Client: The target is a toxin from Gammaproteobacteria: MAKDKLEWSSEKNDPLKRQRGLCFEDVETAIETGDYIEDLPHPNLDRYPNQRMLIVEIDGYVCAVPYVRNGNTRFLKTIFRSRKLKRLFTK
The starting minibinder is: PSAAAKAGLRALRSFLERMANDPAFTASQKQWIEIMIAAVEGLLNADEDDEDDADPEQLDEILRDSKGDDPDFGSKGLTFDKLKSYVDFIKSN

A model of the two together, with the target as the first chain:
């Protein structure tokens, strides 16, 4: 049994850290500890069977993390946060 | 965002809201659609609130597949081609 490997682009991660205070390492921690909220399939599974979205809480913000699964690897595309996400996924 | 981009964002929001009410989607699929609505609303409100991430590239990253192209897949495929058209318009304006 193997955990999925997580990958991402440093060219995406560096601006996220600098500009938004968000990083893929925090997403990795949430996945490893099982502290994510949801792992959602793409609505068009016939066309996009490998595209998914994690919902995680980072520093009190609810964030959406679109990713692509390739075998046992998850490639994290970006981190999106919004106050509306908090209302959608918390009470 | 320009007036044209805002009109595109409002049209996209209306389209997504109709999708969110369509019983053909599962609960998890509707949650994905709600995330898109949240992203669109963040872009519409960017002038008023600096806390939301307001970047039209986020819409594309939510929608973009690894290849983004090929064979026709029933009615849902056409729906997502329409979503991509909205996003392309928004990014161009």
């Amino acid at each position: 049994m193997a955990k999925d490997k997580l990958e991402w682009s440093s060219e995406k991660n560096d601006p996220l850290k600098r500009q938004r205070g968000l990083c893929f390492e925090d997403v990795e921690t949430a996945i490893e500890t099982g502290d994510y909220i949801e792992d959602l399939p793409h609505p068009n599974l016939d066309r996009y069977p490998n595209q998914r979205m994690l919902i995680v809480e980072i520093d009190g913000y609810v964030c959406a993390v679109p990713y692509v699964r390739n075998g046992n690897t998850r490639f994290l595309k970006t981190i999106f946060r919004s106050r509306k996400l908090k209302r959608l996924f918390t009470k | 965002p320009s007036a044209a981009a805002k009109a595109g964002l409002r049209a996209l929001r209306s389209f997504l809201e109709r999708m969110a009410n369509d019983p053909a989607f599962t609960a998890s699929q509707k949650q994905w659609i709600e995330i898109m609505i949240a992203a669109v609303e963040g872009l519409l409100n960017a002038d008023e609130d600096d806390e939301d991430d307001a970047d039209p590239e986020q819409l594309d990253e939510i929608l973009r597949d690894s290849k983004g192209d090929d064979p026709d897949f029933g009615s849902k495929g056409l729906t997502f081609d329409k979503l991509k058209s909205y996003v392309d318009f928004i990014k161009s304006n």

Consultant: All structures and binding effects here are inferred by computation, not measured.

Client: Is the binder's Leu63Pro variant worse at binding the target than the starting design?

Consultant: No, it is predicted to be about equivalent. Leu63, in the binder's third helix, only grazes target His42 and Gln51. Proline rests against target Pro43, but the pose shifts and other contacts are traded, apparently evenly. The start remains the running best.

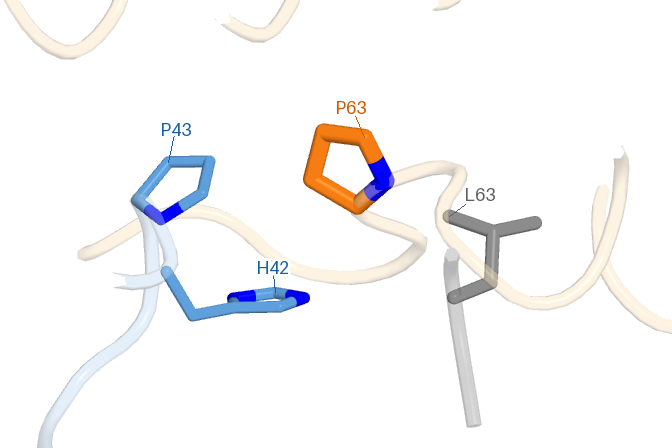
Leu63Pro near target His42 and Pro43, with the old binder overlaid on the new pose (old side chain gray, new orange, target residues blue). The close-ups each come from a single predicted structure, whose polar contacts are dashed; the description keeps to bonds found in a majority of the models.

Client: Is the Glu61Ser variant a weaker or stronger partner for the target?

Consultant: Apparently neither, in the predictions. Glu61, also in the third helix, forms a salt bridge with target Lys12. Serine gives that up but keeps a backbone hydrogen bond to target Lys77 and adds one to Gln51, which may compensate. Glutamate stays.

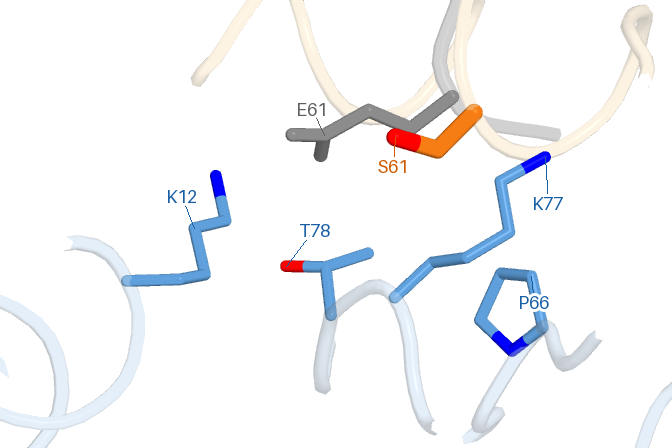
Glu61Ser with target Lys12, Lys77 and Thr78.

Client: Does the variant with Asp50Pro and Asp65Phe show enhanced affinity over the running best?

Consultant: Yes, predicted affinity is enhanced. Binder loop position 50 has no lasting contact before or after. In the third helix, Asp65 only brushes the target, whereas phenylalanine lies against target Gln51, Arg52, Met53, Pro66 and Tyr67 in a shifted pose. Burying the ring plausibly helps, though this step cannot separate the substitutions. Both carry forward.

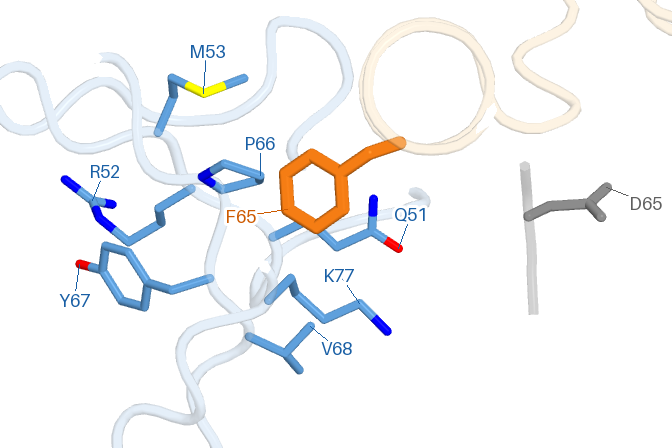
Asp65Phe among target Gln51, Arg52, Met53, Pro66 and Tyr67, with the old binder overlaid on the new pose.

Client: Can the Glu51Ser variant out-bind the running best?

Consultant: No, the prediction is a tie, so glutamate stays. The binder's loop residue Glu51 leans on target Tyr61 and hydrogen-bonds to it, while serine merely skims target Arg81. The Tyr61 contact seems dispensable in this design.

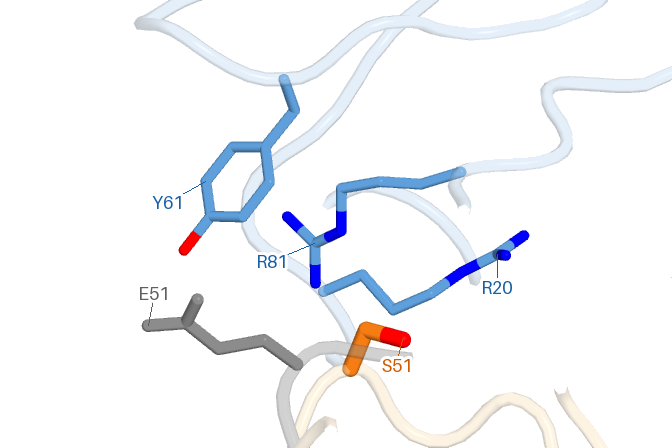
Glu51Ser with target Arg20, Tyr61 and Arg81.

Client: Good or bad for binding: Asp53Arg?

Consultant: Neither, as modelled, and it is not kept. The binder's loop loses a salt bridge to target Arg20 and puts a like charge beside it. A new bridge from binder Glu51 to target Arg83 may offset that cost.

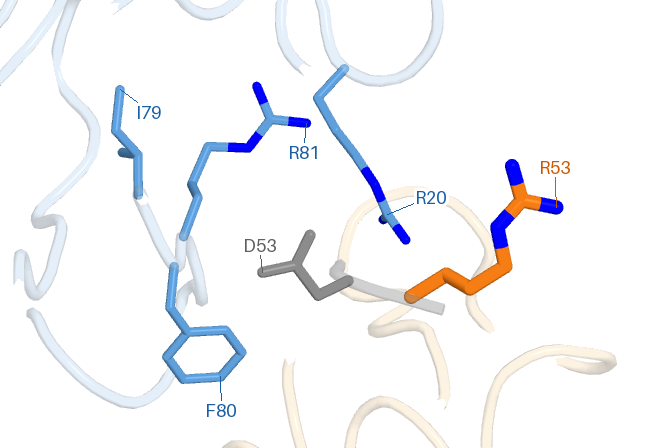
Asp53Arg with target Arg20, Phe80 and Arg81.

Client: Does the Asp52Phe variant retain less affinity for the target than the running best?

Consultant: Yes, it is predicted to retain less. Binder Asp52 forms a salt bridge with target Arg83, while phenylalanine hardly reaches that arginine or Ser82. The loop probably surrenders a charge pair without finding anywhere to bury the ring.

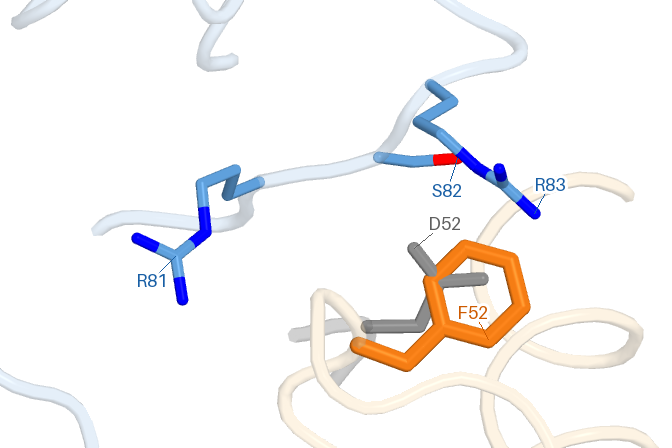
Asp52Phe with target Arg81, Ser82 and Arg83.

Client: Is the Gln31Phe variant worse at binding than the running best?

Consultant: Yes, it is computed to be worse. Both side chains, on the binder's second helix, lie against target Leu40 and Phe89, so the ring gains no new partner. Binder Ile35 loses touch with target Phe89, suggesting that the bulk disturbs neighboring packing.

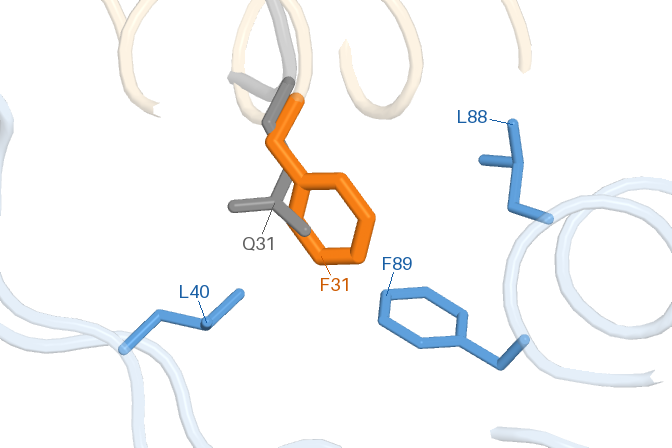
Gln31Phe with target Leu40, Leu88 and Phe89.

Client: Is the Ala39Leu variant a weaker or stronger partner?

Consultant: Far weaker, it appears from the model. Alanine and leucine both meet target Phe80 from the second helix, but with leucine, binder Asp53 leaves that ring and binder Phe65 leaves target Met53. A larger side chain probably prevents close seating.

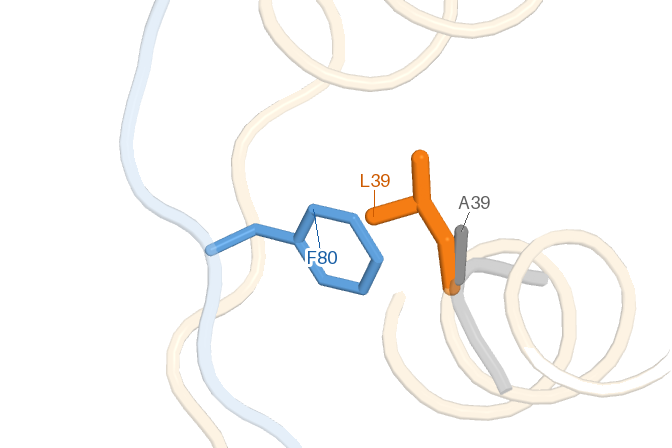
Ala39Leu beside target Phe80.

Client: Does combining Ile35Val and Pro71Asp enhance affinity over the running best?

Consultant: No, expected affinity is comparable. In the second helix, valine keeps isoleucine's contacts with target Met53 and Phe89 and adds Phe80 and Leu85. In the fourth, aspartate loses proline's contact with target Arg47. The effects may be small or may cancel, and neither substitution is kept.

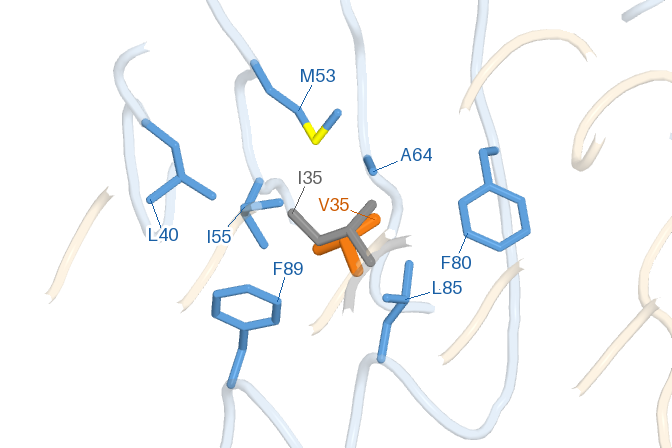
Ile35Val among target Met53, Phe80, Leu85 and Phe89.

Client: Can the Asp55Thr variant out-bind the running best?

Consultant: Yes, it is predicted to, and it becomes the running best. The binder's Asp55 has no stable contact, and threonine only grazes target Arg20. The benefit may come from settling the surrounding loop: binder Glu51 and Asp52 gain hydrogen bonds to target Ser82, and binder Asp53 gains a salt bridge to target Arg81.

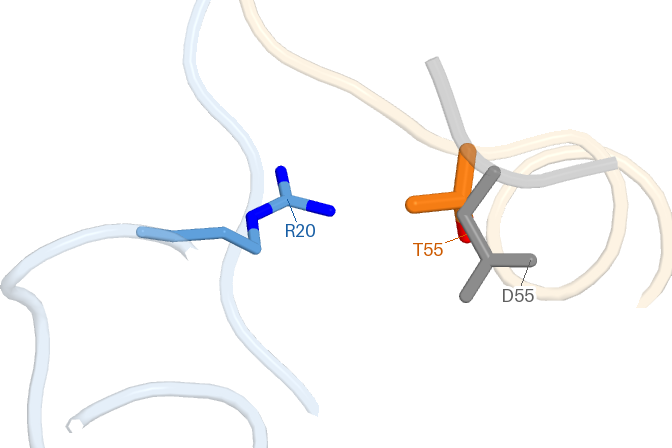
Asp55Thr near target Arg20.

Client: Good or bad for binding: Thr55Lys?

Consultant: Bad, by prediction, so threonine stays. Lysine lies against target Arg20, which threonine scarcely reaches. Bringing two positive charges together may cost more than the extra contact returns.

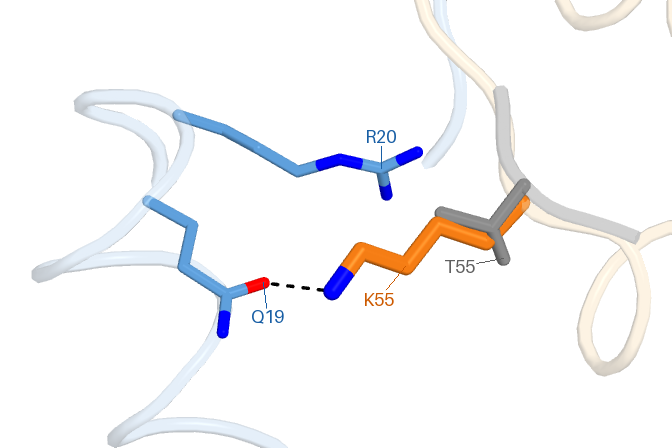
Thr55Lys with target Gln19 and Arg20.

Client: Does the Ala39Arg variant retain less affinity than the running best?

Consultant: Yes, far less is expected. Binder Ala39 sits against target Phe80, but the arginine variant cannot be placed reliably, so its contacts are unknown. Together with the leucine result, this suggests too little room for a large side chain.

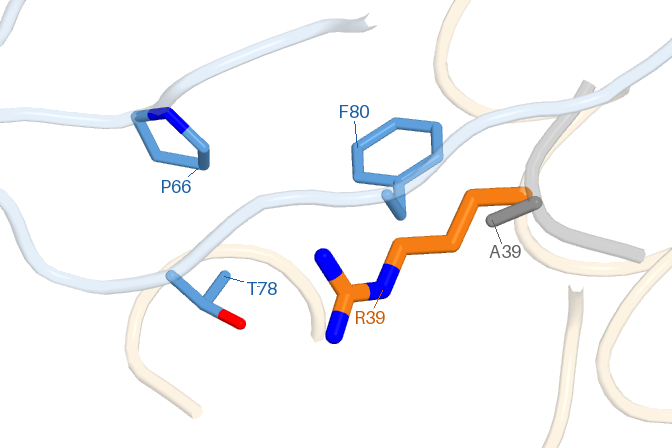
Ala39Arg with target Pro66, Thr78 and Phe80.

Client: Is the Ile35Phe variant worse at binding than the running best?

Consultant: Yes, far worse in the predictions. Phenylalanine keeps target Met53 and Phe89 as partners and adds Leu40 and Ile55, while binder Gln31 loses target Phe89. Touching more residues need not mean fitting better. This hydrophobic patch accepts valine in the earlier paired step, and a rigid ring may crowd it.

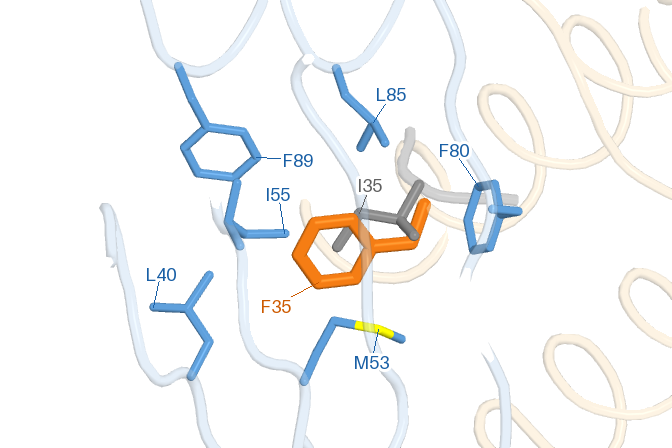
Ile35Phe among target Leu40, Met53, Ile55 and Phe89.

Client: Is the variant with Asn45Thr and Gln58Asn a weaker or stronger partner?

Consultant: Weaker, the model suggests. In the second helix, Asn45 just brushes target Arg83, while threonine hydrogen-bonds to target Lys84. In the third, Gln58 hydrogen-bonds to target Arg20, Thr78 and the Ile79 backbone, and asparagine, one carbon shorter, loses them all. Lost reach is a plausible cause, though neither substitution is tested alone.

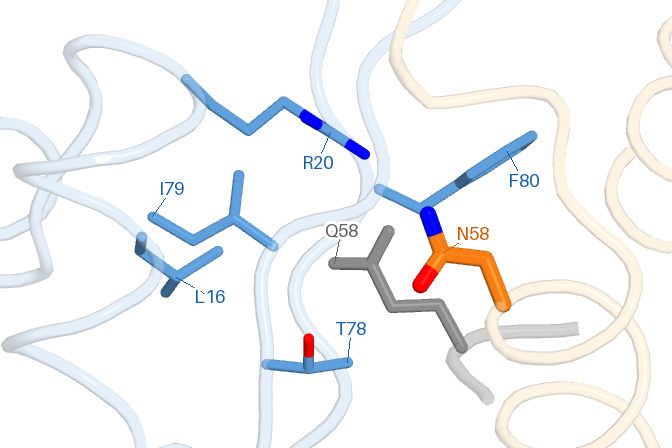
Gln58Asn with target Arg20, Thr78 and Ile79.

Client: Does the Asp52Glu variant show enhanced affinity over the running best?

Consultant: No, computed affinity is diminished. Binder Asp52 hydrogen-bonds to target Ser82 and the Arg83 backbone, and pairs with that arginine's charge. Glutamate is equally negative but only skims both residues, so side-chain length seems to matter too.

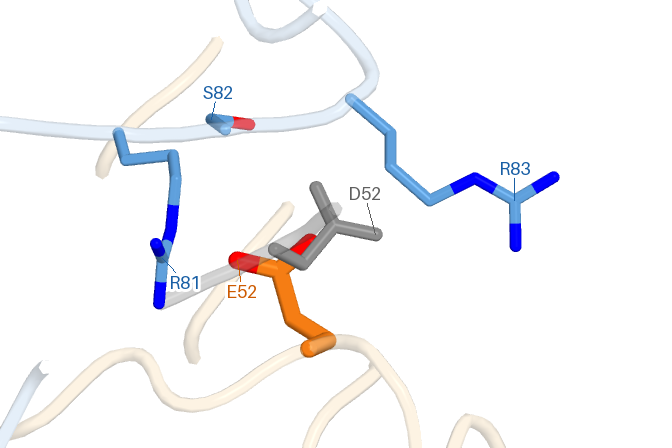
Asp52Glu with target Arg81, Ser82 and Arg83.

Client: Can the Asn45Tyr variant out-bind the running best?

Consultant: Yes, in the predictions it can, and tyrosine carries forward. Both side chains make only glancing contact with target Arg83, and binder Asp52 loses its hydrogen bond to target Ser82. The contacts do not explain this gain.

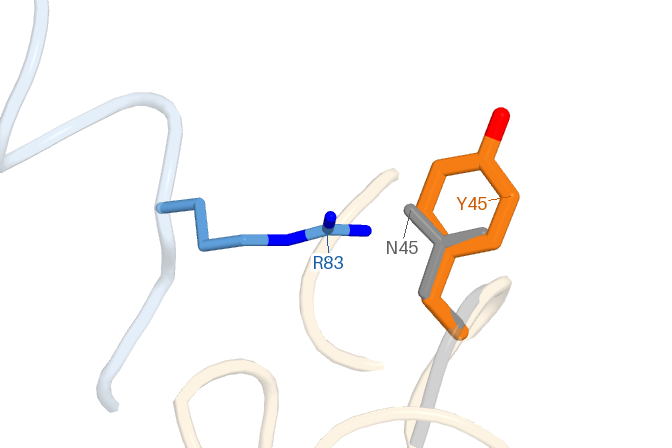
Asn45Tyr near target Arg83.

Client: Good or bad for binding: Glu51Asp?

Consultant: Very bad, as modelled. Binder Glu51 now rests on target Tyr61 and Arg83, shares a backbone hydrogen bond with Ser82 and forms a salt bridge with Lys86. The shorter aspartate keeps just a faint touch on Arg83. Serine's tie comes in an earlier design lacking the Ser82 and Lys86 links, so there may now be more to lose.

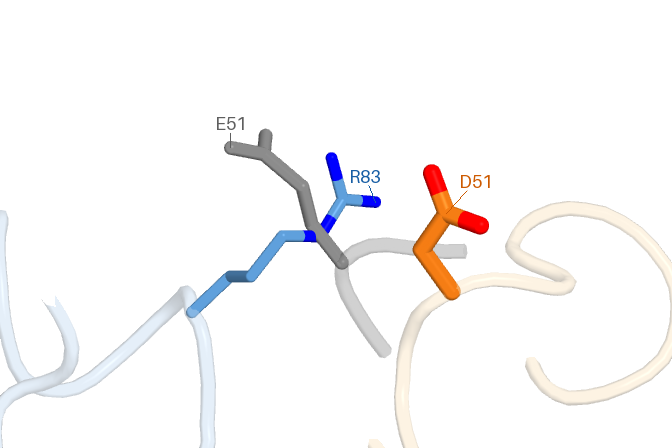
Glu51Asp near target Arg83, with the old binder overlaid on the new pose.

Client: Does the variant with Phe65Ile and Pro71Asp retain less affinity than the running best?

Consultant: Yes, it is predicted to retain far less. Isoleucine still meets target Gln51 and Pro66 but loses Arg52, Met53 and Tyr67, while aspartate loosens the contact with target Arg47. Pro71Asp also appears in an earlier tie, which points toward the missing ring as the cause without isolating it.

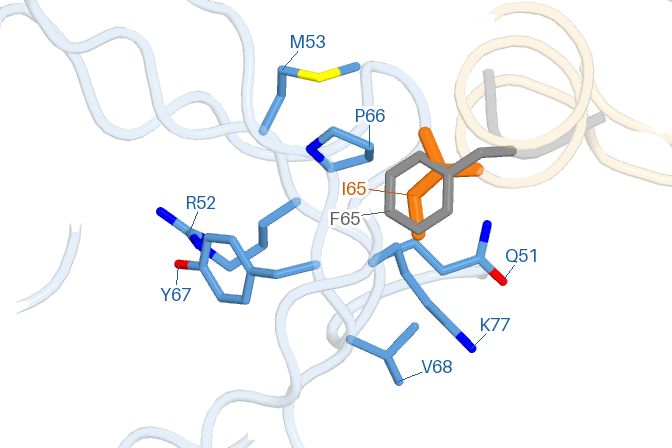
Phe65Ile among target Gln51, Arg52, Met53, Pro66 and Tyr67.

Client: Which design is best overall?

Consultant: The one carrying Asn45Tyr, Asp50Pro, Asp55Thr and Asp65Phe. It is predicted to bind far better than the start, with a confidently modelled interface: PSAAAKAGLRALRSFLERMANDPAFTASQKQWIEIMIAAVEGLLYADEDPEDDATPEQLDEILRFSKGDDPDFGSKGLTFDKLKSYVDFIKSN

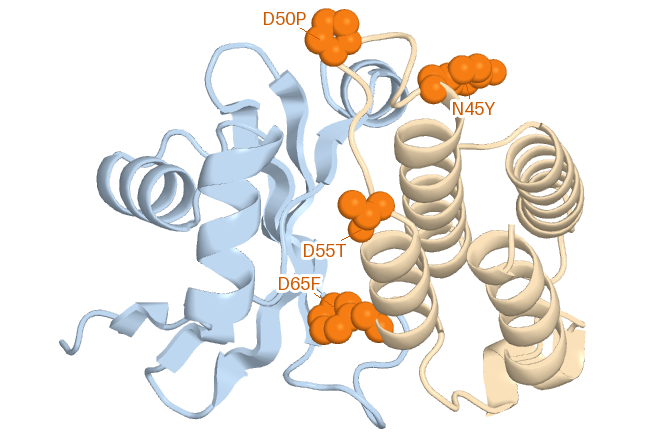
The final complex, target pale blue and binder pale orange, with side chains that differ from the start as orange spheres.

Client: What does this target want from a binder?

Consultant: The predictions favor hydrophobic side chains matched to the available space. On the binder, that means an aromatic ring at 65 against target Met53, Pro66 and Tyr67, isoleucine or perhaps valine at 35, and a small alanine at 39 against target Phe80. Binder Trp32 also lies along target Pro41 to Pro43, though no step tests it.

Toward the target's basic surface, they favor polar side chains of particular lengths: binder Glu51 reaching target Lys86, binder Asp52 at target Arg83, and probably binder Gln58 at target Arg20. Binder Thr55 and Tyr45 are preferred despite little direct contact, while positions 53, 61 and 63 tolerate the substitutions tried.

They disfavor added bulk at binder positions 31, 35 and especially 39, lysine at 55, phenylalanine at 52, and treating aspartate and glutamate as interchangeable at 51 or 52.